User: What surface does this nanobody cover on its target, a DUF2187 domain-containing protein from Bacillaceae?

Target: MDLYVNGEYQSVDIGYVKEIKESSVVFIVKDGEVEMAIDSVTLDAIQTIIQMDEDALIPLDLETKTVILDGEPTK

Starting nanobody: EVQLVESGGGVVQPGGSLRLSCAASGFTVGTTPNYWYRQAAGIERELIASIYILGKTSYVDSVKGRFTISRDNSENTMYLQMNSLRAEDTGLYYCAADRFTGGDFRDYWGQGTLVTVSS

The predicted pose of the binder on its target:
Amino acid sequence: MDLYVNGEYQSVDIGYVKEIKESSVVFIVKDGEVEMAIDSVTLDAIQTIIQMDEDALIPLDLETKTVILDGEPTK
Amino acid sequence: EVQLVESGGGVVQPGGSLRLSCAASGFTVGTTPNYWYRQAAGIERELIASIYILGKTSYVDSVKGRFTISRDNSENTMYLQMNSLRAEDTGLYYCAADRFTGGDFRDYWGQGTLVTVSS
Repeated sequence: MDLYVNGEYQSVDIGYVKEIKESSVVFIVKDGEVEMAIDSVTLDAIQTIIQMDEDALIPLDLETKTVILDGEPTK
Repeated sequence: EVQLVESGGGVVQPGGSLRLSCAASGFTVGTTPNYWYRQAAGIERELIASIYILGKTSYVDSVKGRFTISRDNSENTMYLQMNSLRAEDTGLYYCAADRFTGGDFRDYWGQGTLVTVSS
């Protein structure tokens, strides 16, 4: 998969935000759609990101069903 | 339109350092995953570093501890700092980005910048 680093223990997928619900988000991923339960702080962050660029791609861990938003701008 | 332009390649001795730049236009580097790939002669293009929207980074084992991907949002530019260079690092280096457009995931590539590590 060209979207990931070499498969070394980093199962990061990318998701396009299809729909934001009250406590979940539906993402389009490479293999279809996934709905993930998302807390209110993370929902707010996602809404802010897509207001900046509606085509923003959100990194996901599909095995743990989590959104990866805790990185810092450039180390 | 989306464009990526690499620069900063050159000839360097083993053990040396080089910094590559990838200037982006048509999108914001902080809103999509961005990547560096390299390609040596006769070998398939290899992903070597990734940076994700809030700054999480990933590296292939062969460059961990030597290379650092970063970005400058005010200049809309991504960087690859390469230290402790080896002959096997010689190759054409590409930056790339993913986007979702027209209902599909699409990737965008620069034309590449050449790095030669030789004594």

Model: It covers a largely hydrophobic patch of strands and loops, including target Ile14, Tyr16, Ile28, Leu57, Pro59 and Leu69, along with acidic Asp53. Numbering runs sequentially along each chain, without an antibody scheme. All structures and outcomes here are computed predictions, and none is a laboratory measurement.

User: What happens with aspartate in place of Leu54, the CDR2 residue resting against target Leu69?

Model: This candidate ranks lower than the start, which remains the reference, meaning the best design so far. No reliable binding arrangement emerges. A charged carboxylate is probably a poor partner for the target's leucine.

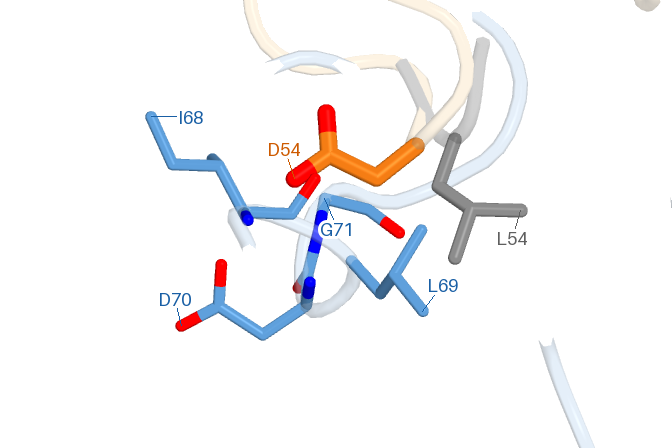
Aspartate (orange) in place of binder Leu54 (gray), overlaid on the reference pose near target Ile68, Leu69 and Asp70 (blue). Here and below, any dashes link polar atoms that lie close in one sampled model; only those that persist from model to model count as bonds in the text.

User: In CDR3, Phe100 lies against target Tyr16 and Ile28. How about leucine in place of Phe100?

Model: Predicted binding is reduced, and the new contacts are uncertain. Leucine is hydrophobic too, so the ring's size or flat shape may matter.

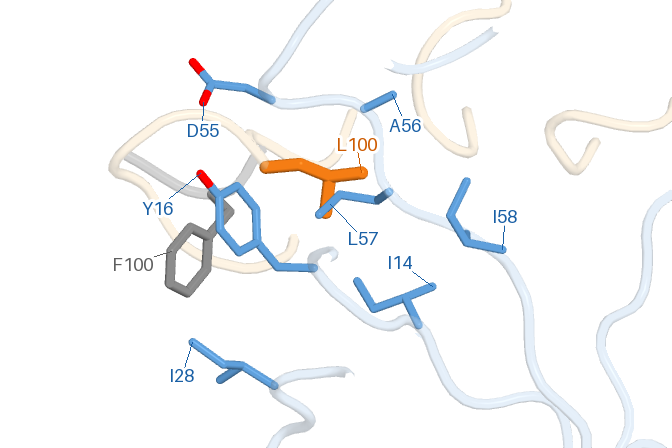
Leucine in place of binder Phe100, overlaid on the reference pose beside target Tyr16 and Ile28.

User: Suppose that same swap comes with valine in place of Ile53, which touches target Ile49, Ile58 and Pro59?

Model: The calculation disfavors the pair and cannot place the nanobody with confidence. The change at position 100 could account for that alone, leaving valine's effect unclear.

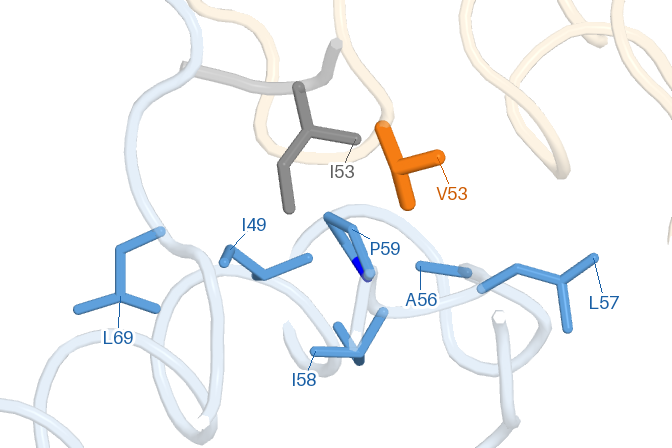
Valine in place of binder Ile53, near target Ile49, Ile58 and Pro59.

User: What about phenylalanine in place of Tyr35, a CDR1 residue with no consistent target contact?

Model: It ranks lower, with no dependable pose. Only a hydroxyl is removed, and the contacts don't explain why that matters.

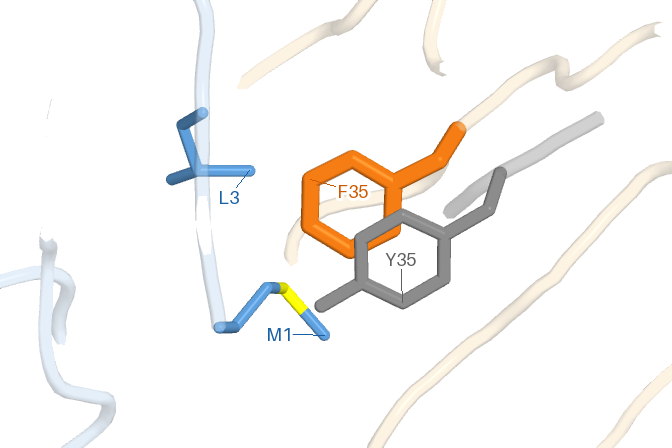
Phenylalanine in place of binder Tyr35, with target Met1 and Leu3.

User: And histidine in place of Phe100, the ring against target Tyr16 and Ile28?

Model: That swap is expected to reduce affinity, and the pose is unresolved. Histidine keeps a ring, but a smaller, more polar one, which plausibly covers these hydrophobic neighbors less well.

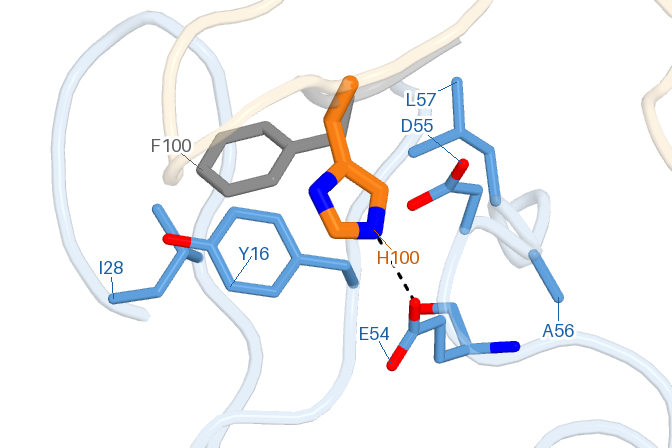
Histidine in place of binder Phe100, near target Tyr16, Ile28 and Leu57.

User: How does serine in place of Leu54 fare at the contact with target Leu69?

Model: It is disfavored, and its placement is uncertain. Serine is uncharged, so the problem it shares with aspartate is probably the loss of leucine's nonpolar bulk.

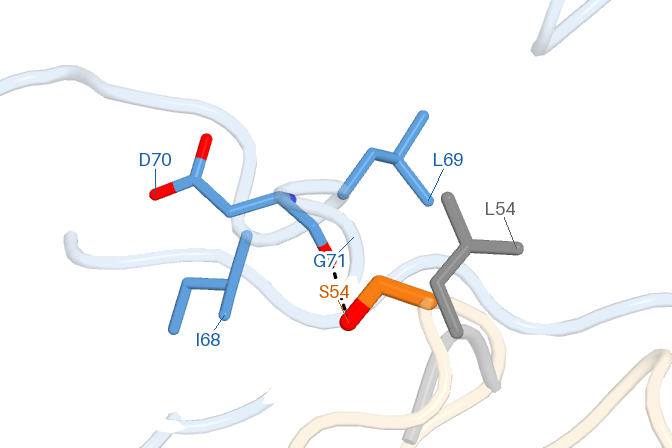
Serine in place of binder Leu54, beside target Ile68 through Gly71.

User: CDR3's Asp98 sits against target Ile14. What does leucine in place of Asp98 do?

Model: Predicted binding is improved, and this candidate becomes the reference. The nanobody shifts, with Leu98 touching target Tyr4, Ile14 and Leu57. Binder Tyr52 also reaches target Ile14, while framework residues Tyr37 and Trp109 meet target Leu3. Leucine likely suits this oily surface because it avoids the cost of stripping water from a charge.

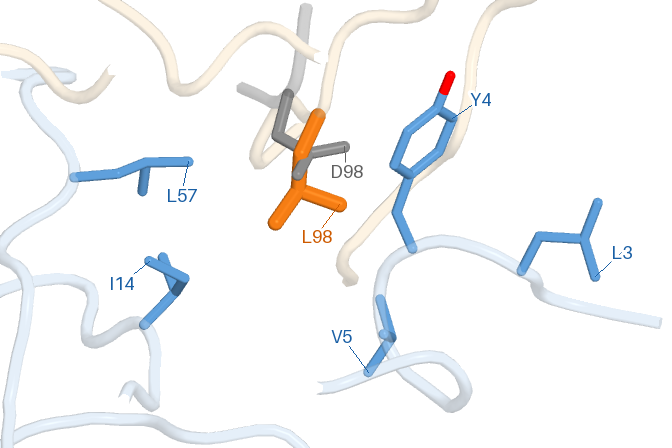
Leucine in place of binder Asp98, among target Tyr4, Ile14 and Leu57.

User: With Leu98 kept, what about valine in place of Lys56, which contacts target Ile68 from CDR2?

Model: This swap is expected to enhance affinity and joins Leu98 in the reference. The pose moves again, setting Val56 against target Leu69, Asp70 and Pro73. Binder Ser58 also meets that proline, and binder Lys64 forms a salt bridge with target Glu72. A compact, nonpolar side chain may fit this target loop better than long, flexible lysine.

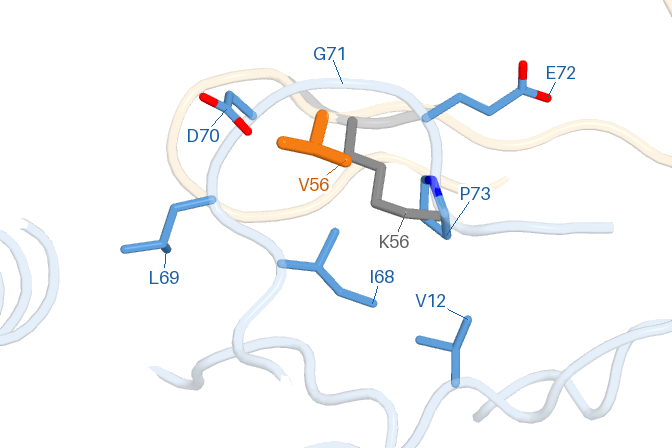
Valine in place of binder Lys56, along target Ile68 through Pro73.

User: Phe105 in CDR3 touches target Ile14, Ile28, Val29, Lys30 and Leu57. What follows from valine in place of Phe105?

Model: The candidate ranks far lower, with no trustworthy pose. Valine is presumably too short to span the surface the ring covers.

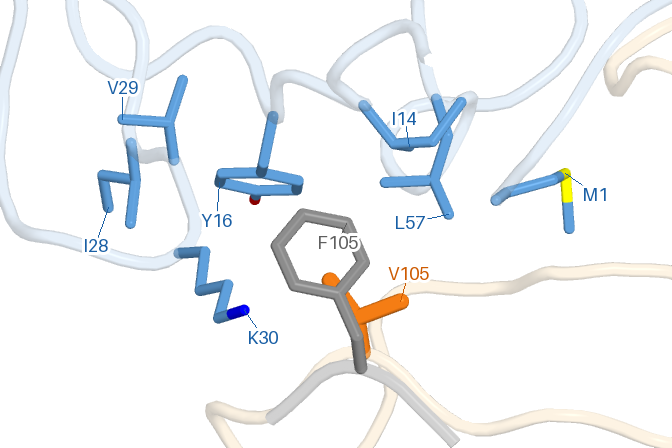
Valine in place of binder Phe105, with target Ile14, Ile28, Val29, Lys30 and Leu57.

User: What about valine in place of Ile53 by itself? In this reference, that isoleucine touches only target Ile49.

Model: Predicted binding is essentially unchanged, so the reference stays. Valine still reaches Ile49 on the target's helix, suggesting that isoleucine's extra carbon adds little here.

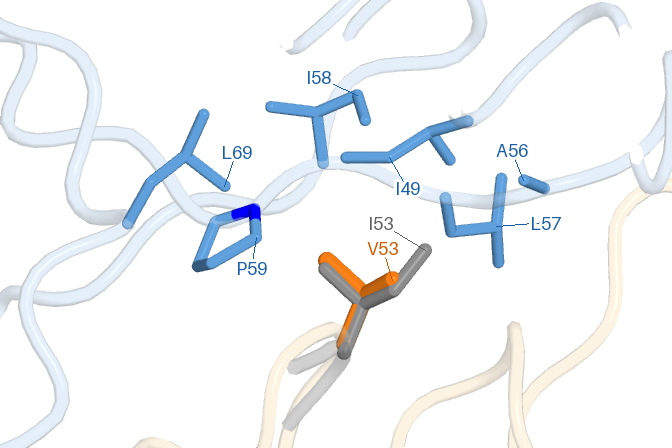
Valine in place of binder Ile53, shown with target Ile49 and Pro59.

User: And arginine in place of Gly30, a CDR1 position without a lasting target contact?

Model: It ranks about level and is not kept. Arginine finds no steady partner either. A hydrogen bond from binder Tyr37 to the backbone of target Leu3 disappears at no evident cost.

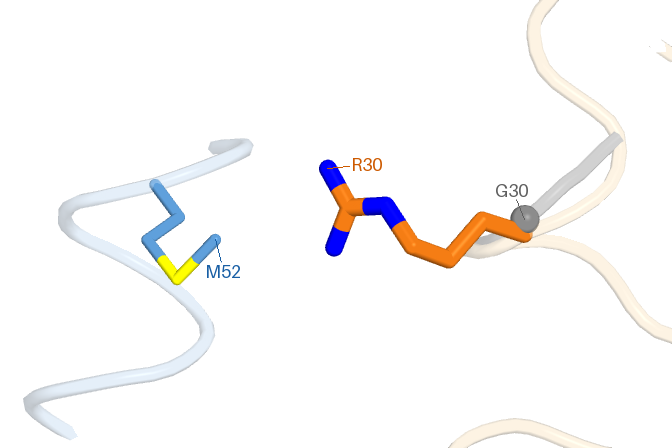
Arginine in place of binder Gly30, near target Met52.

User: Consider leucine in place of Asp104 with tyrosine in place of Phe105. The aspartate has no regular target partner, while the ring covers the patch around target Ile28.

Model: Together they leave predicted binding about the same, and neither is carried forward. Leu104 stays unengaged. Tyr105 touches target Tyr4, Ile28, Val29 and Leu57 and hydrogen bonds to the backbone of target Ile14, Tyr16 and Ile28, while binder Tyr37 loses its bond. The retained ring probably preserves the packing, and the new hydrogen bonds may merely replace bonds to water.

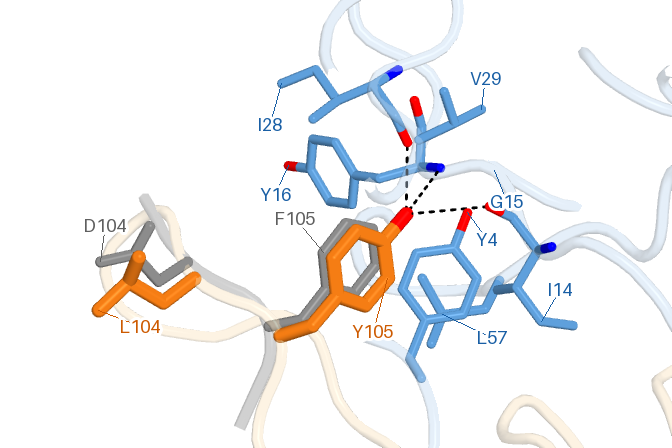
Leucine in place of binder Asp104 and tyrosine in place of Phe105, near target Ile14, Tyr16 and Ile28.

User: Binder Leu98 now contacts target Leu3, Ile14 and Leu57. How does valine in place of Leu98 compare?

Model: The calculation has no clear preference, so leucine stays. Valine keeps only target Ile14, and binder Tyr37 again loses its hydrogen bond. Given the result with aspartate, being nonpolar seems more important here than reach.

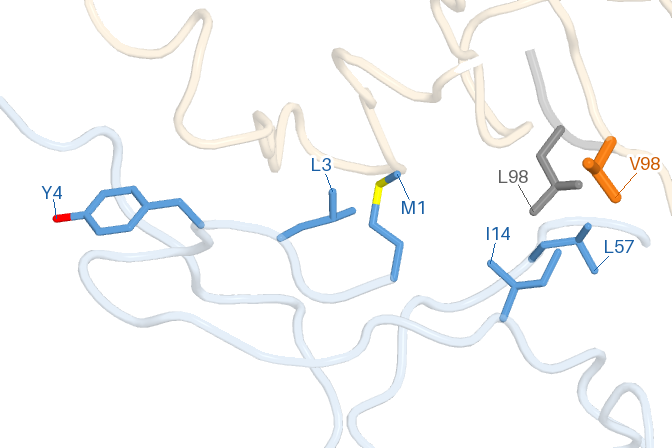
Valine in place of binder Leu98, among target Leu3, Ile14 and Leu57.

User: What about serine in place of Arg99, which in the reference just grazes target Leu57?

Model: The ranking hardly moves, and the reference holds. Serine brushes the same residue. Arg99 forms salt bridges with target Asp53 and Asp55 in the starting design, but these are absent from the reference, so there is probably little to lose.

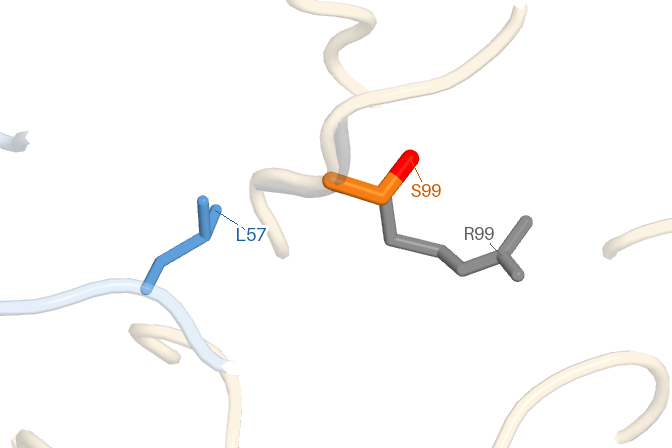
Serine in place of binder Arg99, beside target Leu57.

User: Binder Phe100 still meets target Tyr16 and Ile28. What does leucine in place of Phe100 do in this background?

Model: Predicted binding is sharply reduced, and no convincing pose forms. The gains at binder positions 56 and 98 apparently cannot make up for the ring.

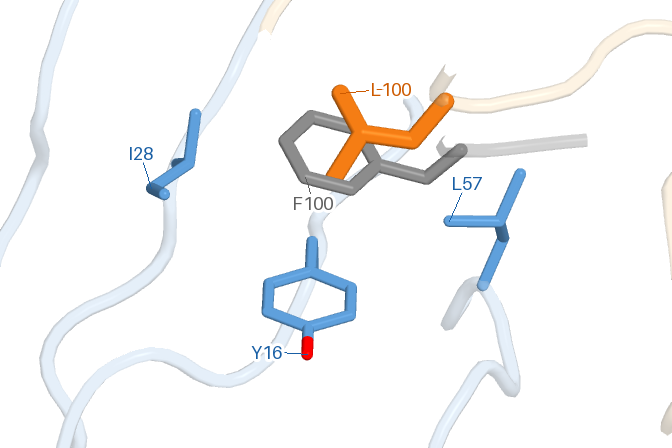
Leucine in place of binder Phe100, with target Tyr16, Ile28 and Leu57.

User: Take valine in place of Thr31 with phenylalanine in place of Ile53. The threonine touches target Ala56 and hydrogen bonds to target Asp53, and the isoleucine meets target Ile49.

Model: This candidate ranks lower. Val31 keeps both neighbors and a backbone hydrogen bond with target Leu57, but loses the bond to the aspartate. Binder Phe53 touches target Ile49 and Ile58, and binder Val56 gains target Ile68. Either the missing hydroxyl or the bulkier ring could be responsible.

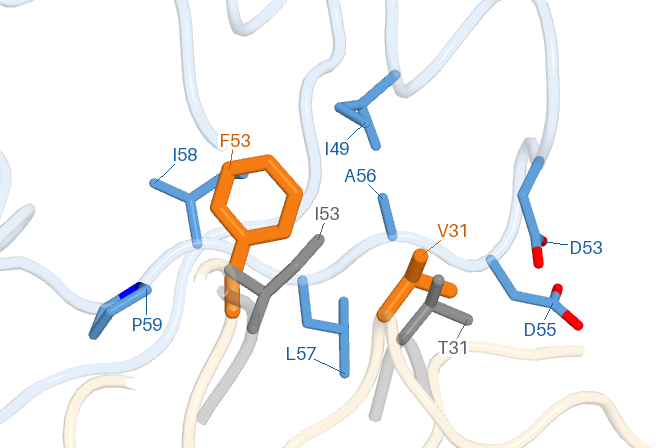
Valine in place of binder Thr31 and phenylalanine in place of Ile53, near target Ile49, Asp53 and Ile58.

User: How about serine in place of Val56 with lysine in place of Ser58? Both old residues touch target Pro73, and the valine also meets target Leu69 and Asp70.

Model: The pair is strongly disfavored, leaving the nanobody's position uncertain. Serine may give up nonpolar packing, or lysine may crowd the target loop, but their effects can't be separated.

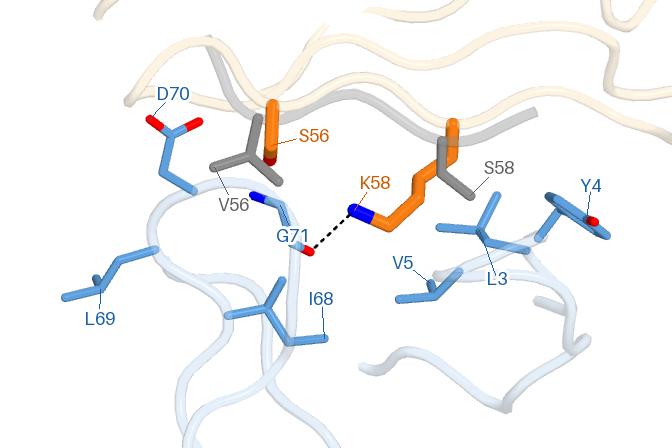
Serine in place of binder Val56 and lysine in place of Ser58, near target Ile68, Leu69 and Asp70.

User: What about arginine in place of Gly30 with methionine in place of Asn34? Neither old CDR1 residue consistently touches the target.

Model: The combination ranks higher and becomes the reference. In a shifted pose, Arg30 lies against target Met52, while Met34 makes no steady target contact. Binder Val56 trades target Pro73 for Ile68, and target Leu3 loses its contact with binder Tyr35 and its hydrogen bond from Tyr37. Since arginine alone changes little, methionine may reshape or support CDR1, though whether it helps without arginine is unknown.

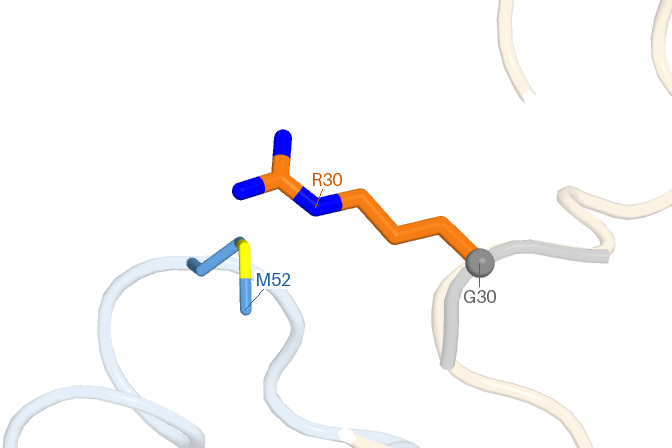
Arginine in place of binder Gly30, shown with target Met52.

User: And arginine in place of Gly55 with serine in place of Phe100? The CDR2 glycine has no stable target contact, and the ring rests on target Tyr16 and Ile28.

Model: These swaps are expected to reduce affinity, so neither is kept. The nanobody shifts, Ser100 touches target Leu57 instead, and Arg55 finds no steady partner. Losing the ring is the likelier cause, given the other swaps there, although arginine's part isn't isolated.

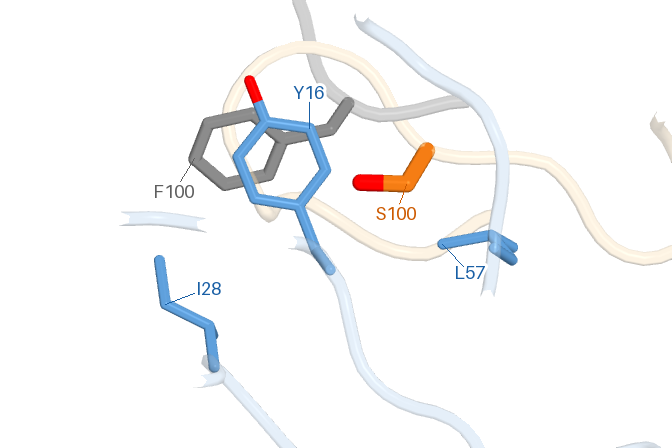
Serine in place of binder Phe100, near target Tyr16, Ile28 and Leu57.

User: Which design ranks highest overall?

Model: The one with arginine in place of Gly30, methionine in place of Asn34, valine in place of Lys56 and leucine in place of Asp98. It ranks far above the start, and its interface is predicted with moderate confidence.

Final nanobody: EVQLVESGGGVVQPGGSLRLSCAASGFTVRTTPMYWYRQAAGIERELIASIYILGVTSYVDSVKGRFTISRDNSENTMYLQMNSLRAEDTGLYYCAALRFTGGDFRDYWGQGTLVTVSS

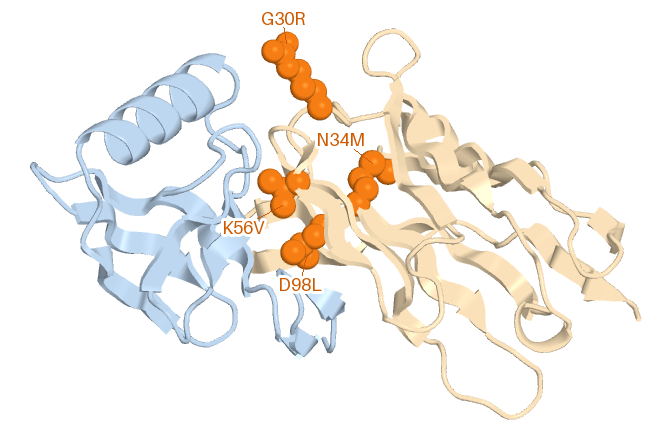
The final complex, with the target pale blue, the binder pale orange and side chains that differ from the start as orange spheres.

User: What does this target want from a binder?

Model: The predictions favor hydrophobic coverage, with CDR3 rings against the target's strands. Binder position 100 prefers phenylalanine, beside target Tyr16 and Ile28. Position 105 also appears to need a ring, with tyrosine tolerated in a paired swap. At 98, leucine or valine suits target Ile14.

In CDR2, they favor leucine at 54 and valine at 56 around target Leu69, and isoleucine or valine at 53 against target Ile49. In CDR1, they favor Arg30 and Met34 together, and keeping Thr31 preserves a hydrogen bond to target Asp53.

The calculations argue against smaller side chains at binder positions 100 and 105, aspartate or serine at 54, aspartate at 98 and lysine at 56. Removing the hydroxyl of binder Tyr35 is also disfavored in the starting design, so a residue without steady target contacts is not automatically free to change.